User: The target is the UPF0102 protein KJ904_04430 from Alphaproteobacteria: MSRSRQTRQAARQRGRAAETLCVWWLRLKGYRIIGRDLRTPVGEIDILARRGDTLAVIEVKARATQDDAGAAILPAQQRRIARALDWVVQRRGDLQALSPRFDAMLIGGGRLPRHLTDAWRIE

The starting binder is a nanobody, numbered sequentially: QLQLVESGGGLVQAGGSMRLSCAASGFTFSLYAGWHRQAPGKQRELVAKIYGGTTDYDDSVKGRFTISRDNTKNTVYLQMNSLKVEDTAVYYCAARSYDGDEYVKYWGQGTQVTVSS

Co-folded model of the target and the binder:
């Protein structure tokens, strides 16, 4: 359906804009951006950032609302993110001693980003 | 062959100290390593884990046990101080690594720690 293709294109453009806004928001909060849109053979990381000894792994959720249901990251996605981080860290030894923290950032409704730190943990 | 080999267990008096070691072969420790224990008649429980620069401990061992690792020796340690009889258990080392395309948790065979009063 033509609507499906247009919806996917619009979603990609919103994702890029949302990610850029999140990067600026993180910089204002004192984070140094290590990478964005990190694609690995085993998974993807939207934003990887550092502040002090914290290695923030951020999943960007571009939604019409910023409610808590929109912040949820499914277990399968959590595993993919964790795999990707491990892949990156194996190649970036300077990151191995940092303290990983898995965050979500919610963007939508024309509002400022909602940054949810420590949204989930590796079990 | 991928394996974790624990060592350092044995008999120790209450109030004593012991250090367990876990050496990895066939792979290199990355972000995750952990120690679990299983006492007779009980379920295996997490004792301590290390994930990058972050350590985490079960409440029953906080302040007494310290997890650490030495990347140059590809080895993870559990320093156990102020041991109690209730610390008696088989202690297992755990790590996460790749098996082909699968990201899986590996376990060692376990080492017995017995604390006598």
């Amino acid at each position: 359906m033509s609507r499906s293709r247009q919806t996917r294109q619009a979603a990609r453009q919103r994702g890029r804009a949302a990610e850029t806004l999140c990067v600026w928001w993180l910089r204002l909060k004192g984070y140094r951006i290590i990478g964005r849109d990190l694609r690995t053979p085993v998974g993807e990381i939207d934003i990887l950032a550092r502040r002090g000894d914290t290695l923030a792994v951020i999943e960007v959720k571009a939604r019409a609302t910023q409610d808590d249901a929109g912040a949820a990251i499914l277990p399968a996605q959590q595993r993919r993110i964790a795999r990707a981080l491990d892949w990156v860290v194996q190649r970036r030894g300077d990151l191995q001693a940092l303290s990983p923290r898995f965050d979500a950032m919610l963007i939508g409704g024309g509002r400022l980003p909602r940054h949810l730190t420590d949204a989930w943990r590796i079990e | 062959q991928l394996q974790l080999v624990e060592s350092g267990g044995g008999l120790v008096q209450a109030g004593g100290s012991m250090r367990l070691s876990c050496a990895a072969s066939g792979f290199t420790f990355s972000l995750y390593a952990g120690w679990h224990r299983q006492a007779p008649g009980k379920q295996r429980e997490l004792v301590a884990k290390i994930y990058g620069g972050t350590t985490d401990y079960d409440d029953s061992v906080k302040g007494r046990f310290t997890i650490s690792r030495d990347n140059t020796k590809n080895t993870v340690y559990l320093q156990m101080n102020s041991l109690k009889v209730e610390d008696t258990a088989v202690y297992y080392c755990a790590a996460r690594s790749y098996d082909g395309d699968e990201y899986v948790k590996y376990w060692g065979q376990g080492t017995q720690v017995t604390v006598s009063s």

Advisor: All structures and binding changes here are computed predictions, not measurements.

User: The binder's Lys49 hydrogen-bonds to target Ile122's backbone, and its Tyr51 rests against target Pro100, Phe102 and Ile122. Rate lysine 49 to leucine with tyrosine 51 to serine: helps, hurts, or neutral?

Advisor: It hurts predicted binding badly. No reliable pose emerges, probably because leucine cannot make that bond and serine leaves the hydrophobic patch uncovered.

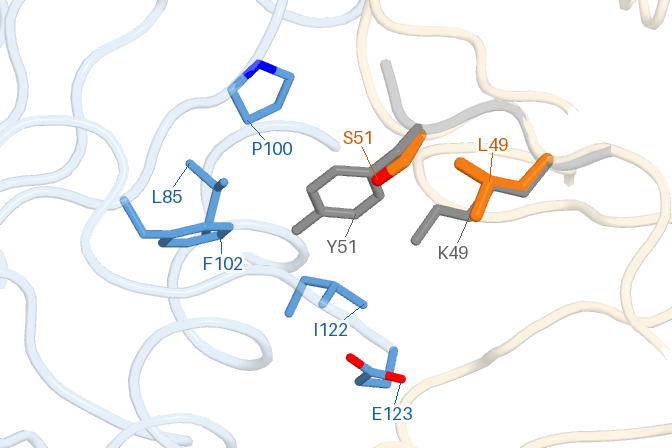
Lysine 49 to leucine and tyrosine 51 to serine (old gray, new orange) near target Phe102 and Ile122 (blue). Dashes in these pictures mark polar contacts in a single prediction; only those that persist from model to model count as bonds in the text.

User: Binder Tyr32 grazes target Ile122 and Glu123, whose backbone hydrogen-bonds to binder Arg96. Does binding survive tyrosine 32 to phenylalanine with arginine 96 to tryptophan intact?

Advisor: No, it is predicted to weaken, with an uncertain pose. The target's acidic tail may prefer polar partners.

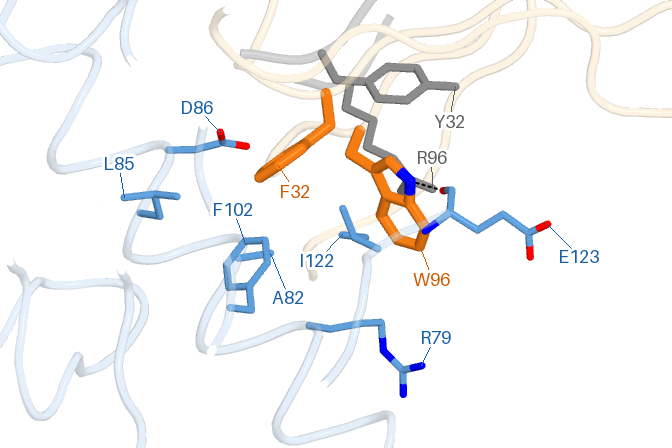
Tyrosine 32 to phenylalanine and arginine 96 to tryptophan near target Glu123.

User: Beside the binder's Tyr51, Gly52 brushes target Gln96, Ala97, Leu98 and Pro100. Summarise the consequence of tyrosine 51 to tryptophan with glycine 52 to leucine.

Advisor: Greatly reduced predicted binding. The pose is unresolved; two larger side chains may crowd target Pro100.

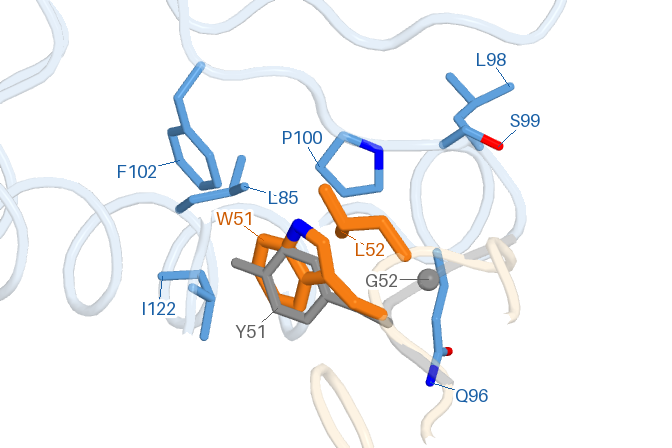
Tyrosine 51 to tryptophan and glycine 52 to leucine near target Pro100.

User: Binder Gly53 makes backbone hydrogen bonds with target Ala97 and Leu98; binder Tyr98 touches target Val42 and bonds to target Arg83's backbone. Judge glycine 53 to phenylalanine with tyrosine 98 to phenylalanine: does binding drop?

Advisor: No, predicted binding climbs, making this the template, the basis for further steps. Phe53 meets target Ala97, and Phe98 meets target Val42, Asp86, Trp87 and Gln90. Binder Tyr51 gains target Leu85, while binder Thr54 loses its hydrogen bond to target Ser99. Added packing plausibly outweighs the lost bonds, though neither substitution is isolated.

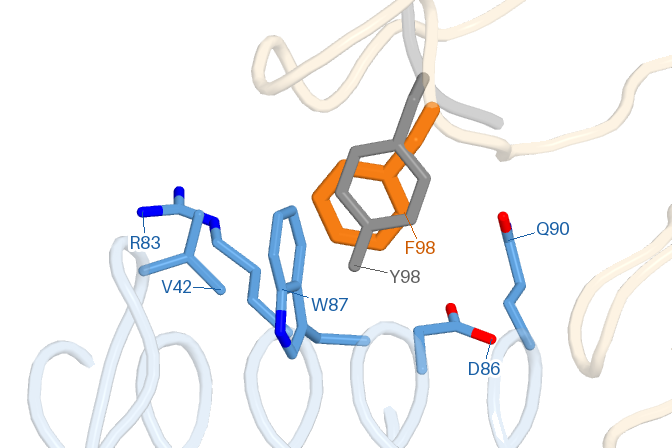
Tyrosine 98 to phenylalanine near target Val42 and Trp87.

User: Binder Gly52 and Asp101 skim target Pro100 and Val42, respectively. Assess whether glycine 52 to phenylalanine with aspartate 101 to tryptophan damages binding.

Advisor: It does; modelled binding suffers severely. No convincing pose appears, perhaps because the rings lack room.

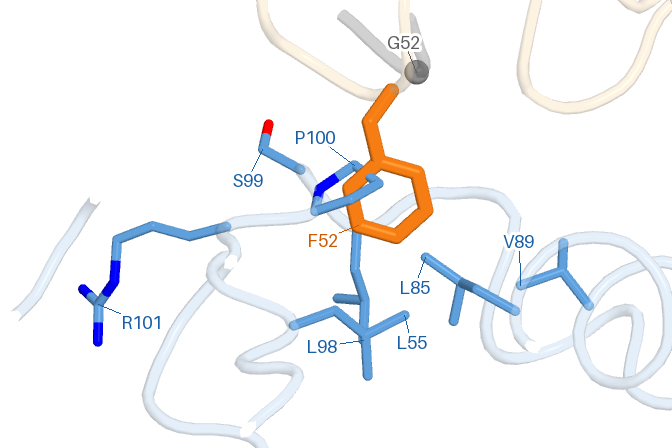
Glycine 52 to phenylalanine near target Pro100.

User: Binder Gly52 borders target Pro100, and binder Phe53 covers target Ala97. How does glycine 52 to tyrosine with phenylalanine 53 to valine rate?

Advisor: About neutral in prediction, so the template stays. The binder sits differently: Tyr52 contacts target Pro100, Phe102 and Arg121 and hydrogen-bonds to target Ile122's backbone. Val53 contacts target Ser99 and Arg101 and pairs backbones with target Pro100. Repositioning apparently accommodates the ring without net benefit.

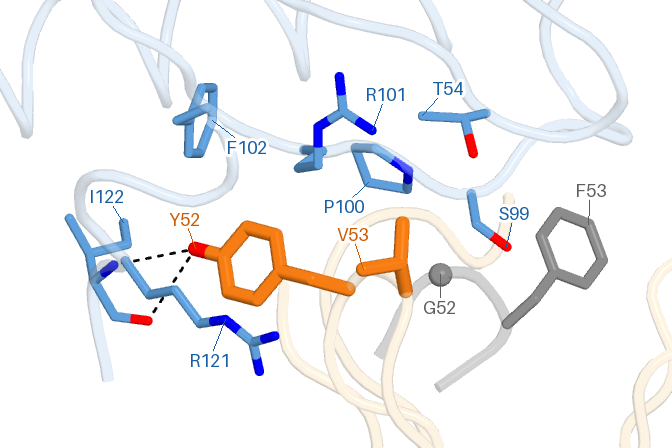
Glycine 52 to tyrosine and phenylalanine 53 to valine near target Pro100 and Arg101.

User: From those same template contacts, does binding survive glycine 52 to lysine with phenylalanine 53 to tyrosine?

Advisor: No, predicted binding weakens sharply, leaving placement uncertain. Lysine's charge may suit this largely hydrophobic patch poorly.

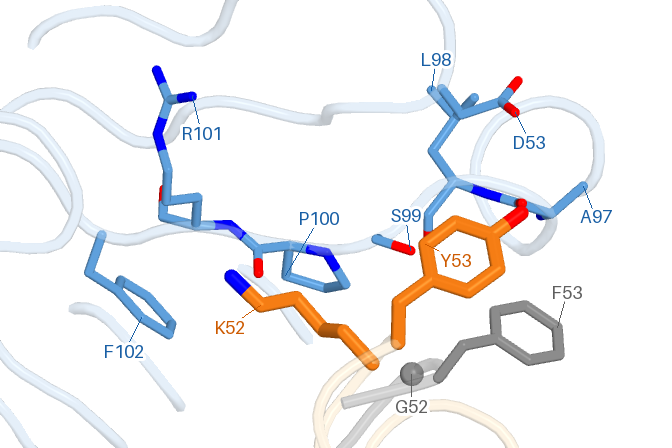
Glycine 52 to lysine and phenylalanine 53 to tyrosine near target Ala97 and Pro100.

User: Binder Leu31 nestles against target Leu85, Asp86, Val89 and Pro100; binder Tyr103 lies on target Arg83 and Asp86, hydrogen-bonding to the latter. Summarise leucine 31 to histidine with tyrosine 103 to serine.

Advisor: Much reduced binding is expected, with no dependable pose. Polar histidine and small serine probably cover the target helix poorly.

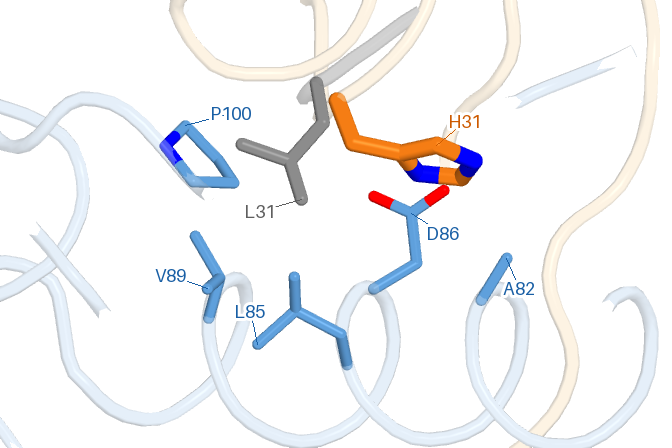
Leucine 31 to histidine near target Leu85 and Val89.

User: Binder Phe98 contacts target Val42, Asp86, Trp87 and Gln90; binder Asp101 grazes that valine. Judge phenylalanine 98 to asparagine with aspartate 101 to glutamine: does binding drop?

Advisor: No, modelled binding climbs, and this becomes the template. Asn98 hydrogen-bonds to target Arg83 and touches target Asp86, while Gln101 brushes the arginine. Binder Lys49 gains a salt bridge to target Glu123, and binder Tyr103 reaches target Ala82 and Ile122. A small amide may suit this charged helix face, though either substitution could contribute.

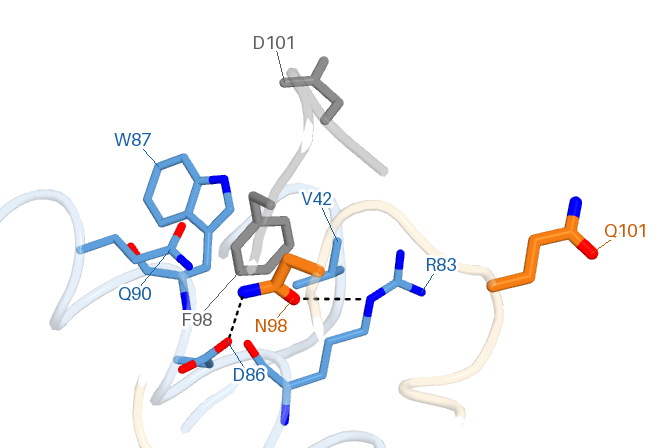
Phenylalanine 98 to asparagine and aspartate 101 to glutamine near target Arg83 and Asp86.

User: With binder Asn98 so placed and Gly52 skimming target Pro100, assess whether glycine 52 to tryptophan with asparagine 98 to glutamine damages binding.

Advisor: It does; predicted binding suffers heavily, without a clear pose. Tryptophan may crowd the interface, or glutamine overshoot its partner.

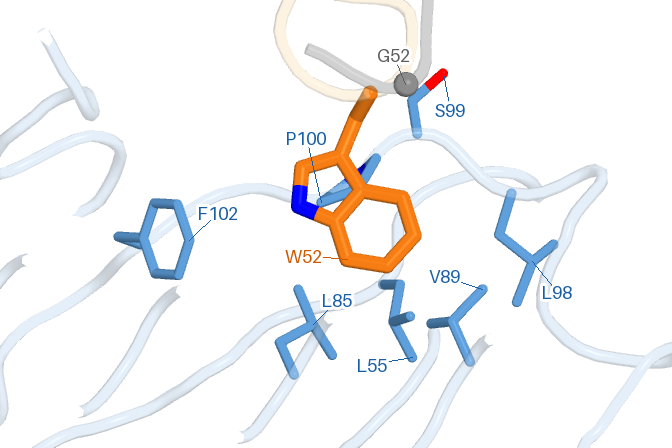
Glycine 52 to tryptophan near target Pro100.

User: Binder Lys49 engages target Ile122 and Glu123; binder Thr55 just reaches target Arg121. Rate lysine 49 to isoleucine with threonine 55 to glutamine.

Advisor: It hurts greatly in prediction. Placement is unreliable, plausibly because isoleucine offers neither hydrogen bond nor salt bridge.

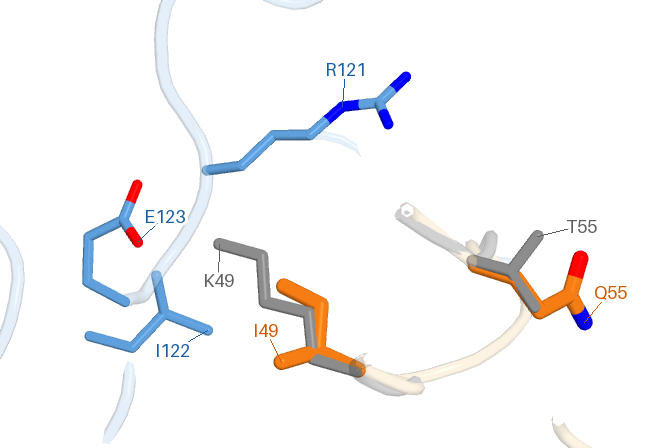
Lysine 49 to isoleucine and threonine 55 to glutamine near target Arg121 and Glu123.

User: Binder Tyr32 now leans on target Ile122 and Glu123; binder Asp56 forms a salt bridge with target Arg121. Does binding survive tyrosine 32 to asparagine with aspartate 56 to tyrosine?

Advisor: No, computed binding weakens drastically, and the pose is doubtful. Losing that packing and charge pair likely releases the target's tail.

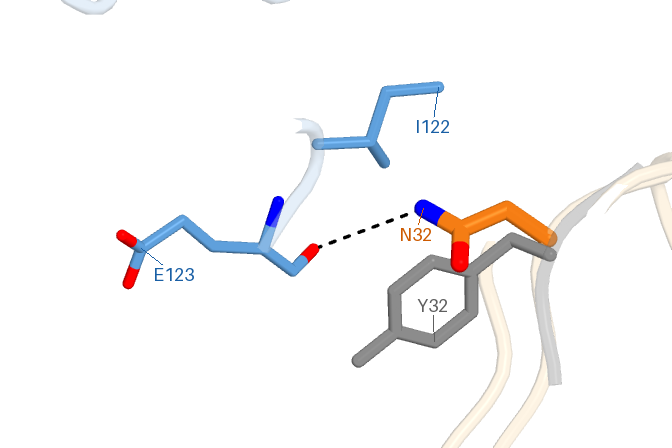
Tyrosine 32 to asparagine near target Ile122 and Glu123.

User: Binder Thr55 and Lys105 lightly contact target Arg121 and Glu123, respectively. Summarise threonine 55 to aspartate with lysine 105 to aspartate.

Advisor: Sharply reduced predicted binding, with no settled pose. Asp105 may repel target Glu123.

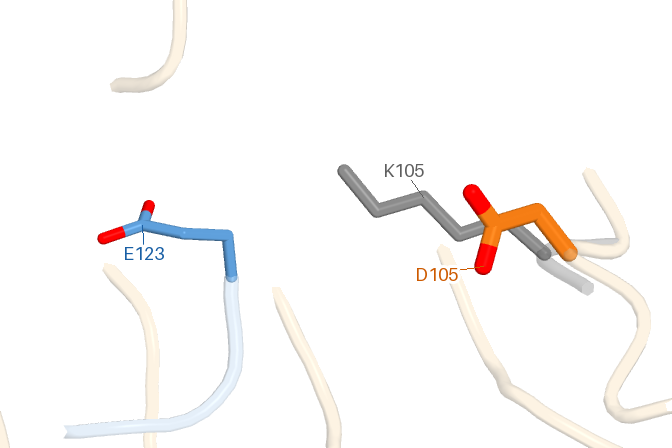
Lysine 105 to aspartate near target Glu123.

User: Binder Arg96 lies against target Ile122 and bonds to target Glu123's backbone; binder Gly100 grazes target Arg83. Judge arginine 96 to serine with glycine 100 to aspartate: does binding drop?

Advisor: Yes, modelled binding drops steeply, and placement is unclear. Serine probably cannot reach the tail, and replacing glycine may strain the binder's loop.

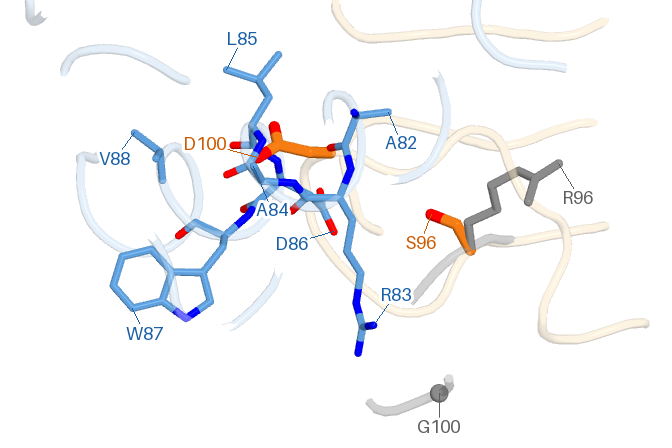
Arginine 96 to serine and glycine 100 to aspartate near target Arg83.

User: Binder Phe53 covers target Ala97, and binder Lys105 brushes target Glu123. Assess whether phenylalanine 53 to arginine with lysine 105 to aspartate damages binding.

Advisor: It does; predicted binding suffers greatly, with no trustworthy pose. Asp105 is again suspect, but is not tested alone.

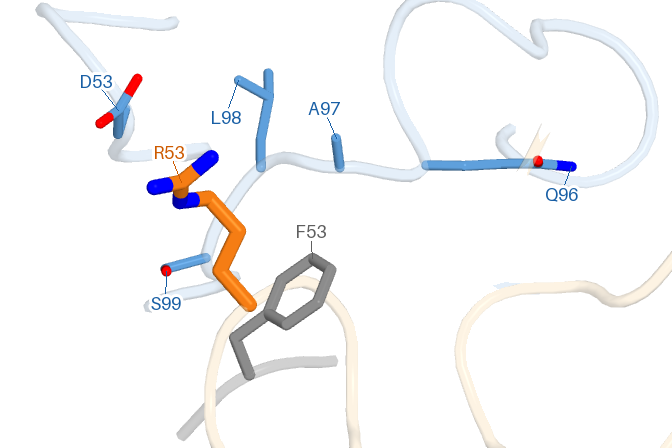
Phenylalanine 53 to arginine near target Ala97.

User: Binder Tyr51 spans target Leu85, Pro100, Phe102 and Ile122; binder Gly52 skims the proline. Rate tyrosine 51 to lysine with glycine 52 to alanine.

Advisor: It hurts expected binding badly, leaving the pose unresolved. Lysine likely replaces a ring poorly on this hydrophobic surface.

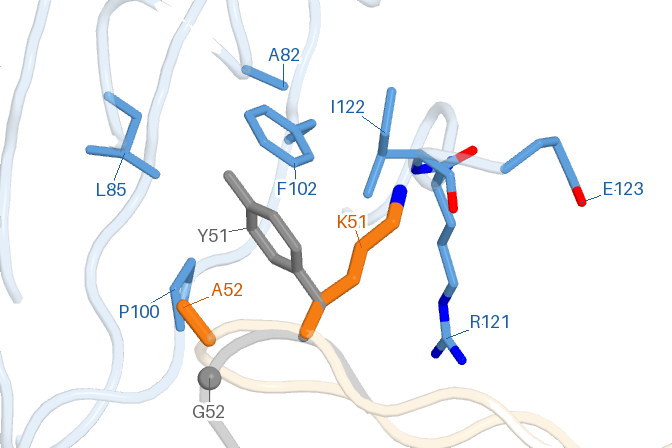
Tyrosine 51 to lysine and glycine 52 to alanine near target Pro100 and Phe102.

User: Binder Asn98 and Tyr103 both engage target Arg83 and Asp86, the tyrosine also touching target Ala82 and Ile122. Does binding survive asparagine 98 to serine with tyrosine 103 to methionine?

Advisor: No, predicted binding weakens severely, without reliable placement. Serine may be too short, and methionine lacks a flat ring.

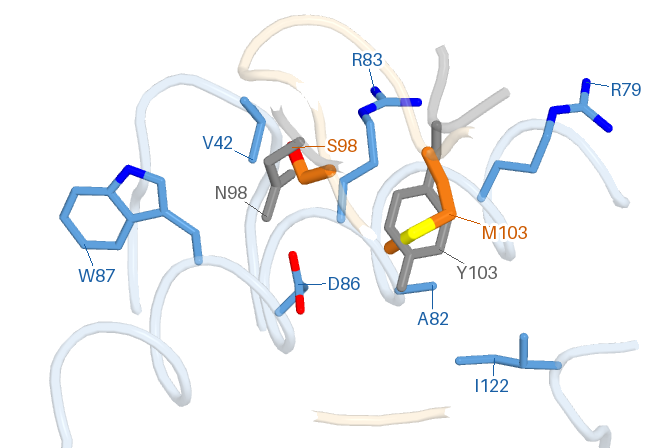
Asparagine 98 to serine and tyrosine 103 to methionine near target Arg83 and Asp86.

User: Binder Tyr103 has those same contacts, and binder Leu31 touches target Leu85 and Val89. Summarise leucine 31 to isoleucine with tyrosine 103 to phenylalanine.

Advisor: Greatly reduced modelled binding, with an uncertain pose. Both substitutions are conservative, suggesting that leucine's shape or tyrosine's hydroxyl matters.

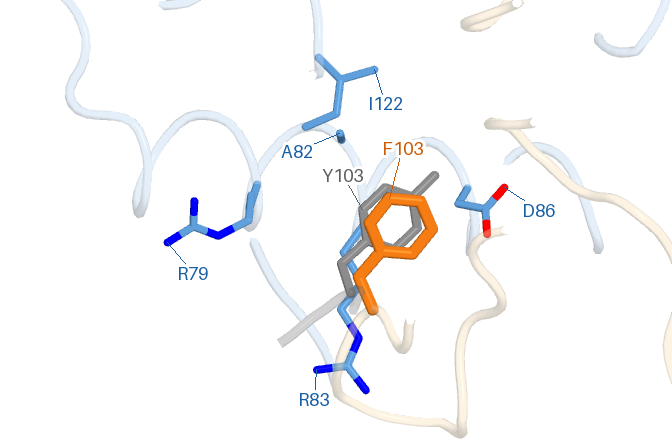
Tyrosine 103 to phenylalanine near target Arg83 and Asp86.

User: Binder Phe53 rests on target Ala97; binder Glu102 grazes target Arg79 and Arg83. Judge phenylalanine 53 to glycine with glutamate 102 to serine: does binding drop?

Advisor: No, predicted binding climbs, giving a new template. Gly53 pairs backbones with target Leu98, and binder Thr54 regains target Ser99, though binder Tyr51 loses target Leu85. Ser102 only brushes the same arginines, so its contacts explain little. The restored hydrogen bonds may help, and the earlier gain may have owed little to Phe53.

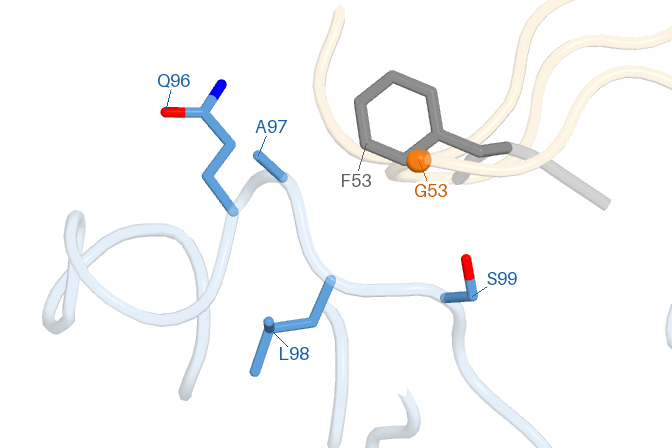
Phenylalanine 53 to glycine near target Leu98 and Ser99.

User: Which design is best overall?

Advisor: This template, predicted to bind far better than the start: QLQLVESGGGLVQAGGSMRLSCAASGFTFSLYAGWHRQAPGKQRELVAKIYGGTTDYDDSVKGRFTISRDNTKNTVYLQMNSLKVEDTAVYYCAARSNDGQSYVKYWGQGTQVTVSS

Its confidently modelled interface carries tyrosine 98 to asparagine, aspartate 101 to glutamine and glutamate 102 to serine.

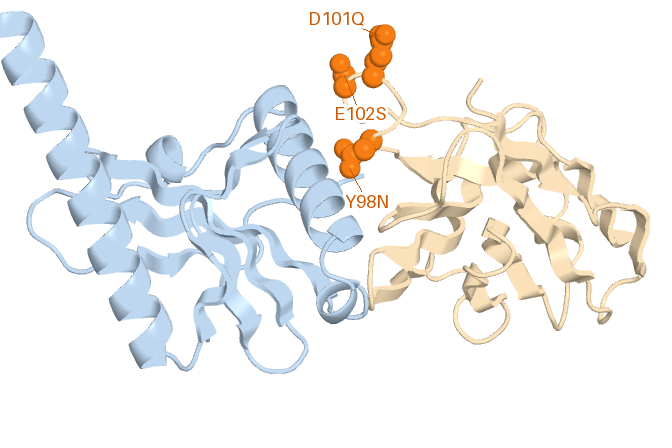
The final complex, target pale blue and binder pale orange, with side chains differing from the start as orange spheres.

User: What does this target want from a binder?

Advisor: The predictions favor hydrophobic packing edged by hydrogen bonds, though paired substitutions leave individual roles inferred. The binder's aliphatic Leu31 covers target Leu85 and Val89, and its aromatic Tyr51 covers target Pro100, Phe102 and Ile122.

On the helix, target Asp86 takes hydrogen bonds from the binder's polar Ser30, Asn98 and Tyr103, while target Arg83 bonds to binder Asn98 and Gly100. The target's tail, Ile122 and Glu123, offers its backbone to binder Tyr32 and the positively charged Lys49, Arg96 and Lys105. The binder's small Gly53 and Thr54 bond to target Leu98 and Ser99.

The predictions argue against removing the binder's rings at 32, 51 or 103, stripping positive charge near the target's tail, or enlarging binder Gly52, which is tolerated only once, in a different pose.